# Nanobody edits against FAD assembly factor SdhE

The target was the FAD assembly factor SdhE from Gammaproteobacteria.

Target sequence: MDYNTGMLSEIAYKKLLWHSRRGMWELDILLLPFAEQQLLTLGESEQRLYERLLSEEDQDLFACLVERAVHPDPELQALVVKIREFSKSGVKRPH

Starting nanobody, numbered sequentially rather than by an antibody scheme: QVQLQESGGGLVQAGGSLRLSCTTSGRTDDILAISWFRQAPGEEREFVGAISWYNGITYYADSVKGRFTISRDNAKNTFYLQMNSLKTEDTAVYYCAALSYSSRSPDYLAYYWGQGTQVTVSS

Computed backbone of the complex, before any changes:
Amino acid sequence: MDYNTGMLSEIAYKKLLWHSRRGMWELDILLLPFAEQQLLTLGESEQRLYERLLSEEDQDLFACLVERAVHPDPELQALVVKIREFSKSGVKRPH
Amino acid sequence: QVQLQESGGGLVQAGGSLRLSCTTSGRTDDILAISWFRQAPGEEREFVGAISWYNGITYYADSVKGRFTISRDNAKNTFYLQMNSLKTEDTAVYYCAALSYSSRSPDYLAYYWGQGTQVTVSS
């Protein structure tokens, strides 16, 4: 069954996909699979948190997603943890 | 943790081609990407390219786009760097590296490096 983007418009989702590509390959391998495979399964509040996360500068995203920094906003940090956990266990591997 | 071994380096004339191999062994469950870097004498290590472990999407530095291609042999956990139209400025030690979660700190990504293989491009 196709997911309906009722919580996100089709246009808004496409913009989030576009902004998930950061030009830093380390960020792209974490963010793009999450945006493509997980984001639409989340509730509206978590989708809004993802939009807020993407407003961060690349160096700050690198620090909390790739390195060991803890994001000072606990809701954003919980989302960072979800993204990292998805990259470990939920992402389809090439065969 | 993951272990990486490069091979396939050597001497080649400008305009020629060479294929490097990177064989992965040990713990591979947490790898997100395999990447290639190079280092010429007296220079800092330079990103060459990477391949996403999960979907196979490739990324390249501008200096090698259109000339180098990264691929994977799924049957043997071997990754290749195909280098075409080689130039003397491609001379370097080439390293493969895994971007992977650490077993000691599993919510922390780190690079794990091979030993390197020398590529020398003569004019």

All structures and effects on binding described here were computed predictions, not laboratory measurements.

## Y101W

Y101W, in CDR3, made predicted binding stronger. The starting nanobody could not be placed reliably on SdhE, whereas the mutant took up a defined position. Its W101 lay against target R84, S87 and K88 and hydrogen-bonded to S87. An indole offers a broad face to the aliphatic stems of arginine and lysine and also carries a hydrogen-bond donor, which may have anchored the loop better than tyrosine did. The mutant became the template, the design on which further edits were made.

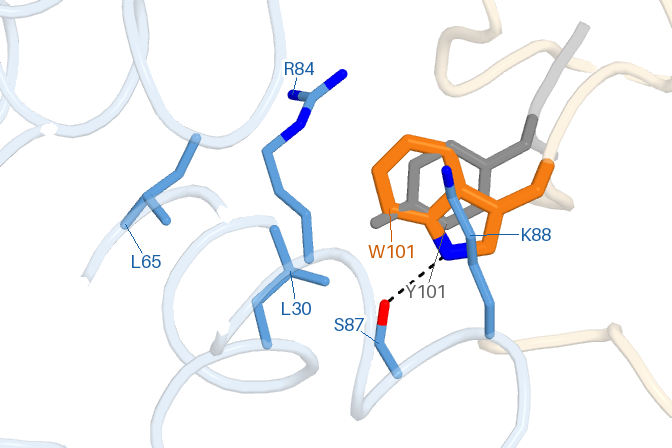
Y101W, with the old side chain in gray, the new one in orange and target L30, L65, R84, S87 and K88 in blue. Here and below, any dashes link polar atoms that lie close in one sampled model; some don't hold up in repeat predictions, and the text doesn't count them.

## Y54W + D107Y + Y108W

With Y54W + D107Y + Y108W, predicted affinity was about unchanged, and the template was kept. In CDR2, Y54 had touched target P33, V91, K92 and P94 and hydrogen-bonded to E36 and Q37. Tryptophan reached only the target loop from V91 to R93. In CDR3, Y107 gave up the aspartate's salt bridge to target K88 but made a backbone hydrogen bond to R84, while W108 rested on target R68 as the tyrosine had. Binder D30 picked up a salt bridge to K88, so gains and losses may have cancelled.

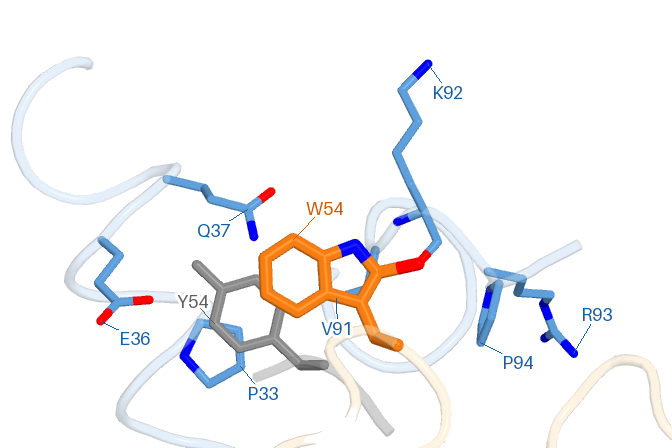
Y54W beside target P33, E36, Q37 and V91 to P94.

## Y108E

The CDR3 mutant Y108E came out ahead in the prediction and became the template. Tyrosine had leaned on target R68, whereas glutamate found no lasting partner. Elsewhere, binder P106 gained a backbone hydrogen bond to target K88, binder Y54 shifted its packing from target Q37 to R93, and binder L109 left target L30. Direct contacts did not explain the gain, although a negative charge may have suited the neighbourhood of target R68 and R84.

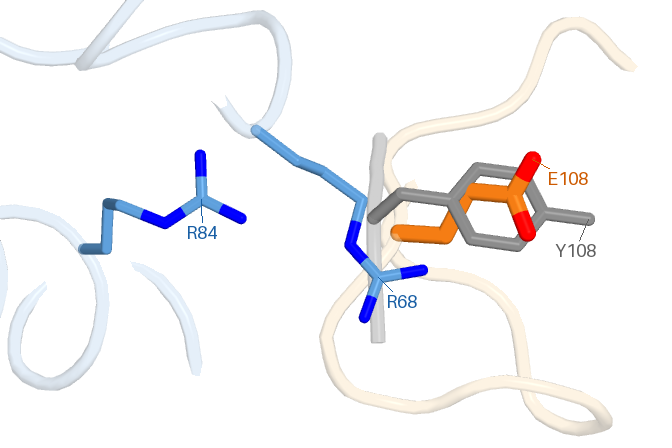
Y108E with target R68 and R84.

## L32Y + S52P + L99N

Predicted binding was far weaker with L32Y + S52P + L99N, and the mutant had no dependable binding position. In the template, L32 of CDR1 touched target I29, S52 of CDR2 grazed it, and L99 of CDR3 covered target W25, E26 and I29. A bulkier ring, a backbone-restricting proline or a polar amide could each have disturbed this largely hydrophobic patch, but their effects could not be separated.

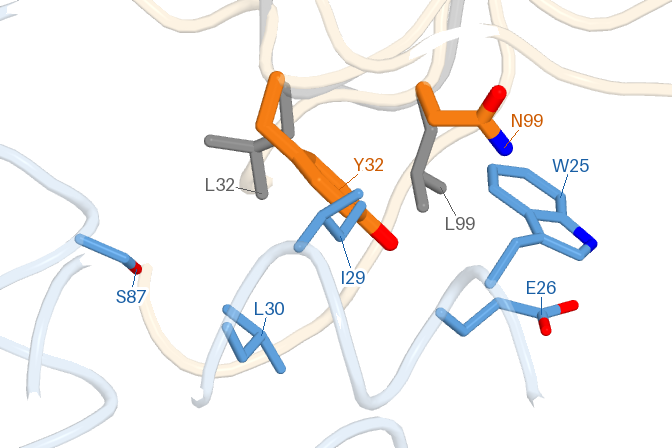
L32Y and L99N overlaid on the template's pose, with target W25, E26, I29, L30 and S87.

## Y54F

Y54F sharply decreased predicted affinity. The edit removed only the hydroxyl of a CDR2 tyrosine that hydrogen-bonded to target E36 and Q37 and lay between P33 and the V91 to P94 loop. The complex could no longer be modelled with confidence. Loss of those hydrogen bonds was a plausible cause in this particular sequence, though it did not establish a general need for the hydroxyl.

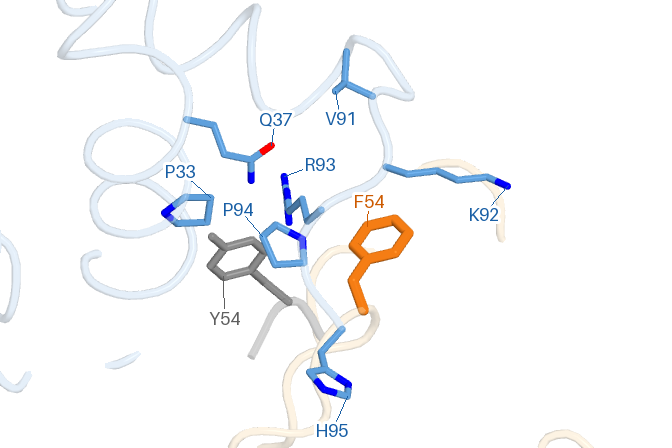
Y54F among target P33, Q37 and V91 to H95.

## A33W + A50M + D107Q

A33W + A50M + D107Q fell far behind in the prediction, with no reliable placement on the target. Binder A33 in CDR1 and A50 in CDR2 had both sat against target W25, with A33 also meeting I29, and binder D107 had paired with target K88. Large side chains may have crowded the space that W25 occupied, but the simultaneous loss of a charge left the cause open.

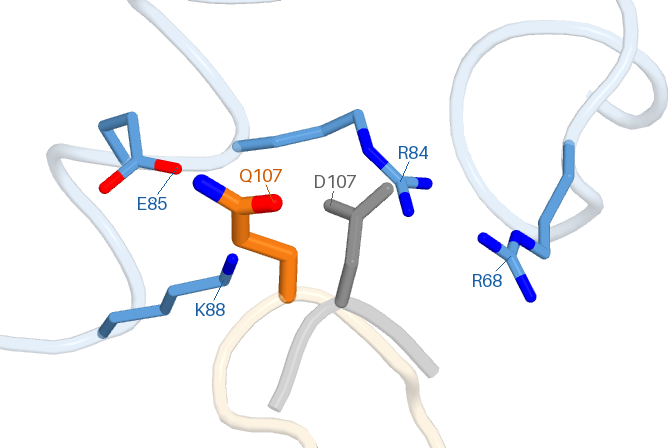
D107Q overlaid on the template's pose, with target R68, R84, E85 and K88.

## L32I

L32I was expected to hurt binding greatly. The CDR1 leucine had rested on target I29, and with isoleucine the nanobody's position became uncertain. The two residues match in size and are similarly hydrophobic, so shape probably mattered: isoleucine branches next to the backbone, which can alter both packing and loop conformation.

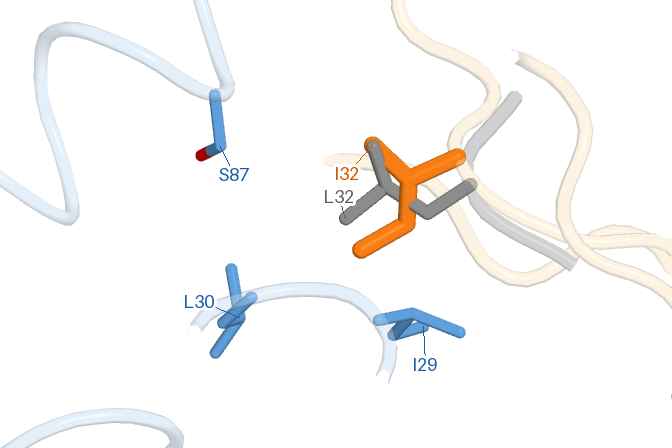
Binder L32I near target I29, L30 and S87.

## W53L + Y54F

W53L + Y54F came out about level with the template in the prediction and was not carried forward. In CDR2, W53 had lain against target R93 and made a backbone hydrogen bond to it, and leucine did neither. Binder F54 touched only target P33 and Q37. Binder L32 gained a contact with target S87, while binder Y59 lost its hydrogen bond to target D28.

Since Y54F alone had been so costly, the need for its hydroxyl evidently depended on the neighbouring residue. The contacts did not show how leucine compensated.

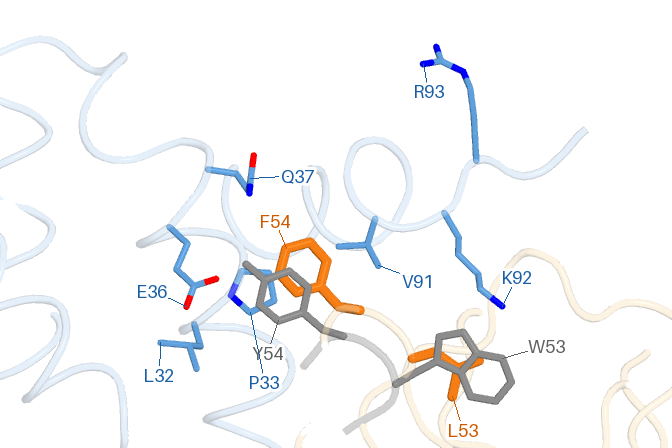
W53L and Y54F with target P33, E36, Q37 and V91 to R93.

## W101Y + R104S + D107G

Predicted affinity dropped steeply with W101Y + R104S + D107G, and no well-defined complex emerged. These CDR3 edits removed the tryptophan lying on target R84 and K88, the aspartate paired with K88, and an arginine with no stable target contact. The result fitted the starting design's uncertain placement with Y101, though the other edits, including a flexible glycine, may have contributed.

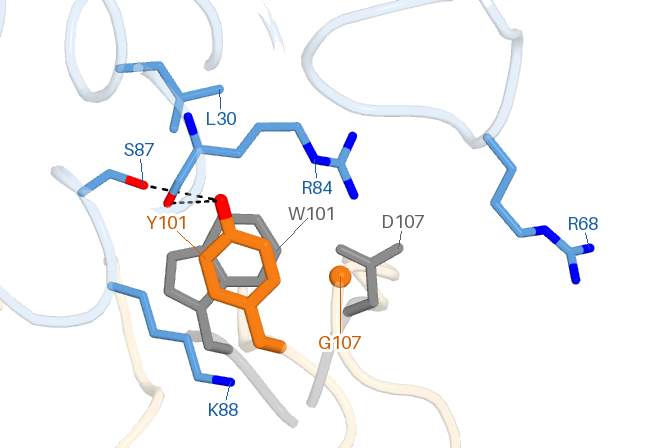
W101Y and D107G with target L30, R68, R84, S87 and K88.

## W53S + Y54F

W53S + Y54F gave weaker predicted binding. Like leucine, serine at binder position 53 lost hold of target R93, and the hydrogen bond between binder Y59 and target D28 again disappeared. Binder F54 now touched only target P33. Alongside F54, leucine thus did better than serine, and both did better than tryptophan, an order that side-chain size alone could not explain.

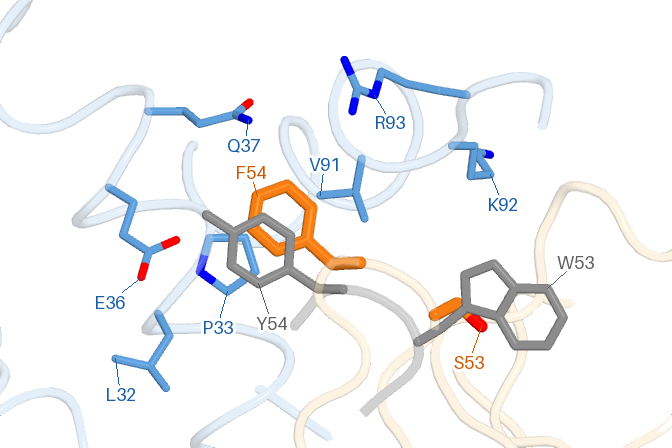
W53S and Y54F with target P33, E36, Q37 and V91 to R93.

## W101F

W101F came out behind in the prediction. Phenylalanine still lay against target S87 and K88, but it lost the tryptophan's contact with R84 and its hydrogen bond to S87. New contacts from binder L32 to target L30 and from binder Y54 to target Q37 did not make up for this. The site appeared to reward the indole's reach and donor geometry, which neither phenylalanine nor tyrosine reproduces.

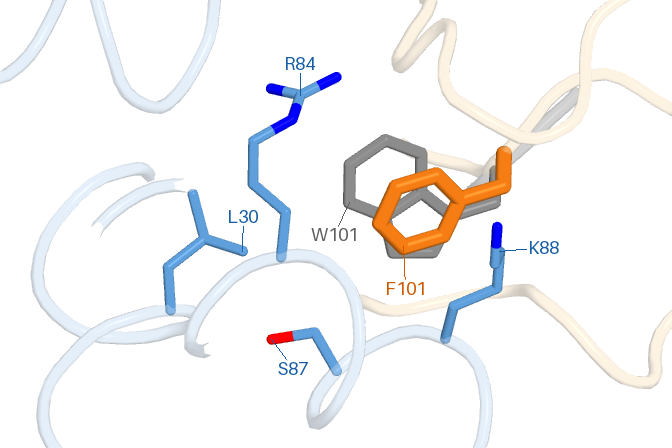
W101F beside target L30, R84, S87 and K88.

## D107Q

On its own, D107Q decreased predicted affinity. Glutamine kept the backbone hydrogen bond to target R84 and relieved the like-charge pairing with target E85, but the salt bridge to K88 became an ordinary hydrogen bond. Binder Y59 also lost its bond to target D28, while binder E108 and L109 gained contacts with target R68 and L30, respectively. In this template, attraction to K88 seemed to outweigh repulsion from E85.

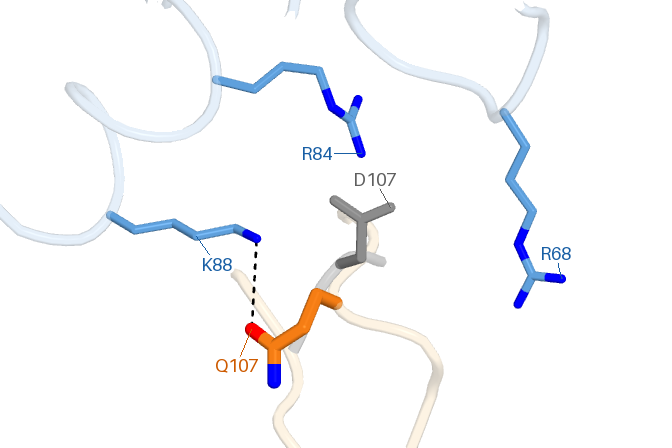
D107Q with target R68, R84 and K88.

## A33G + S105D

Predicted binding was far stronger with A33G + S105D, and this mutant became the template. In CDR3, S105 had lacked a steady partner, whereas aspartate formed a salt bridge with target R68. In CDR1, alanine had touched target W25 and I29, while glycine only brushed W25. Binder Y111 gained a hydrogen bond to W25, and binder W101 and L109 added contacts with target S87 and L30, respectively.

The new charge pair was a likely contributor, and removing a methyl group may have let target W25 settle differently. Neither edit was tried alone, so neither could take the credit.

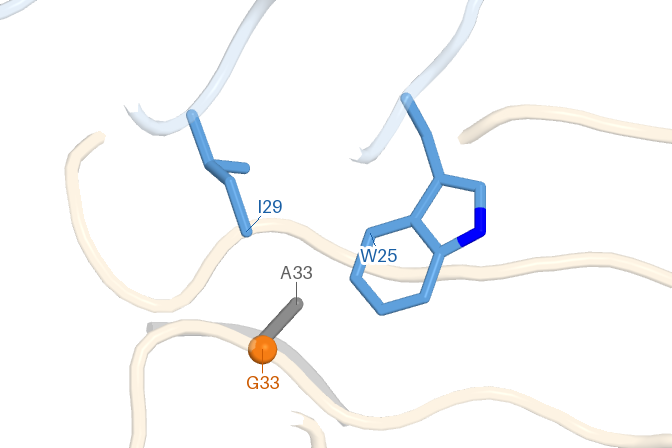
A33G next to target W25 and I29.

## W53N + W101E

W53N + W101E was expected to hurt binding severely. Binder position 53 only skimmed target R93 both before and after. The visible change was at binder position 101, where glutamate kept a contact with target K88 but lost R84 and S87. The template's salt bridge from D107 to target R84 and hydrogen bond from Y111 to target W25 also went. Even among basic residues, a negative charge seemed a poor substitute for the indole's surface, although W53N could have shared the blame.

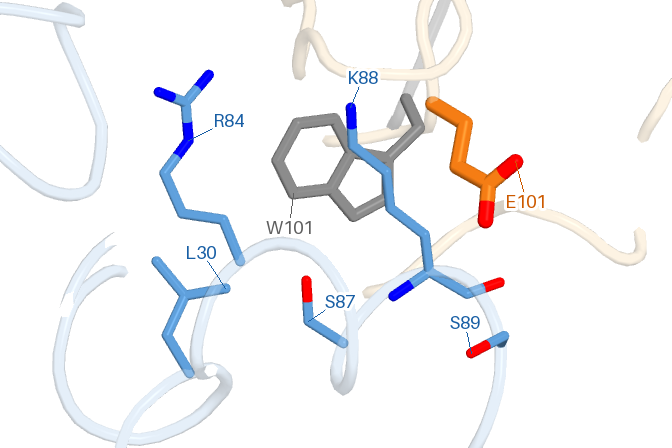
W101E with target L30, R84, S87, K88 and S89.

## D30N + S52A + R104V

Predicted affinity increased with D30N + S52A + R104V, and all three edits entered the template. Binder positions 30 in CDR1 and 104 in CDR3 had no persistent target contact in either form, and position 52 in CDR2 stayed at the fringe of target I29. Binder W53 regained its packing against target R93, while binder Y54 lost its hydrogen bonds to target E36 and Q37, again suggesting that these were dispensable in some sequences.

The contacts gave no clear reason for the gain. Effects on loop shape, or less positive charge facing a basic surface, were possibilities.

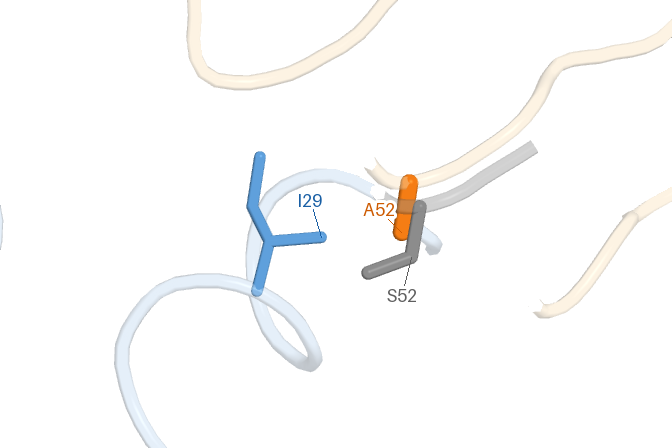
S52A near target I29.

## Y59W + L99F + D107Q

Y59W + L99F + D107Q left predicted binding essentially the same, so the template stayed. In CDR2, W59 kept the tyrosine's contacts with target W25 and D28, including the hydrogen bond to D28, and also reached I29. In CDR3, F99 added target I29 and V66 to the leucine's contacts with W25 and E26. Binder Q107 retained the backbone bond to target R84.

Binder D107 had no salt bridge to target K88 in this template, so replacing it may have cost less than before. Alternatively, the extra aromatic packing may have offset a loss.

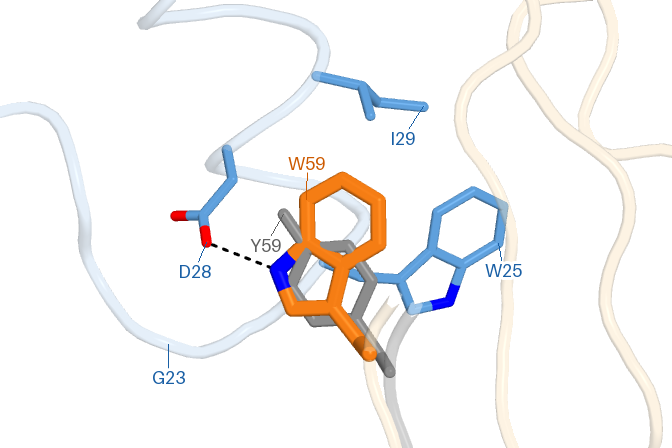
Y59W with target G23, W25, D28 and I29.

## Final design and what the predictions favored

The best design carried D30N + A33G + S52A + Y101W + R104V + S105D + Y108E. Its predicted binding was far stronger than that of the starting nanobody, and its interface was modelled with confidence.

Final sequence: QVQLQESGGGLVQAGGSLRLSCTTSGRTDNILGISWFRQAPGEEREFVGAIAWYNGITYYADSVKGRFTISRDNAKNTFYLQMNSLKTEDTAVYYCAALSWSSVDPDELAYYWGQGTQVTVSS

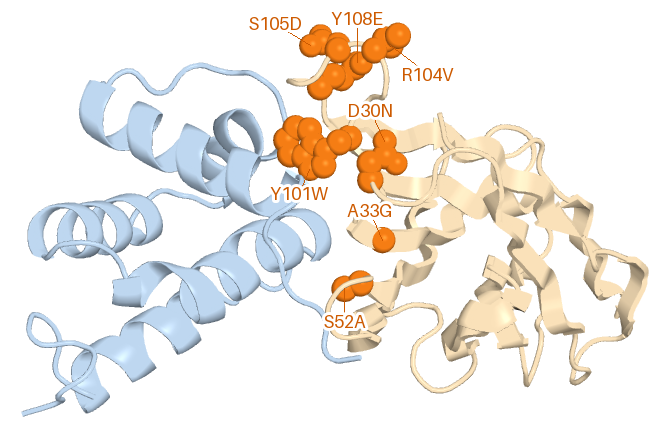
The final complex, with SdhE in pale blue, the nanobody in pale orange and side chains that differ from the start as orange spheres.

Around target W25, the predictions favored a cradle of small, aromatic and aliphatic residues: binder S35, F47, A50, Y59, L99 and Y111. The tyrosines added hydrogen bonds, Y59 to target D28 and Y111 to target W25 and E26. The best design kept binder positions 33 and 50 small and placed leucine at 32 against target I29. Larger aromatics at 59 and 99 were tolerated in one combination, without net gain.

On the target's basic surface, the predictions favored tryptophan at binder position 101, spanning target R84 and K88 and bonding to S87, with acidic residues further along CDR3. Binder D105 paired with target R68, and binder E108 helped without a steady contact. Binder P106 and D107 made backbone bonds to target K88 and R84, while binder L109 covered target V66. In CDR2, aromatic W53 lay on target R93, and Y54 on target P33 and V91.

The single edits to avoid, by prediction, were L32I, Y54F, a smaller ring at 101, and D107Q while the aspartate held a salt bridge. Combinations that put bulk at 33 and 50, asparagine at 99 with proline at 52 and tyrosine at 32, or glutamate at 101 were also disfavored, though their individual edits were not isolated.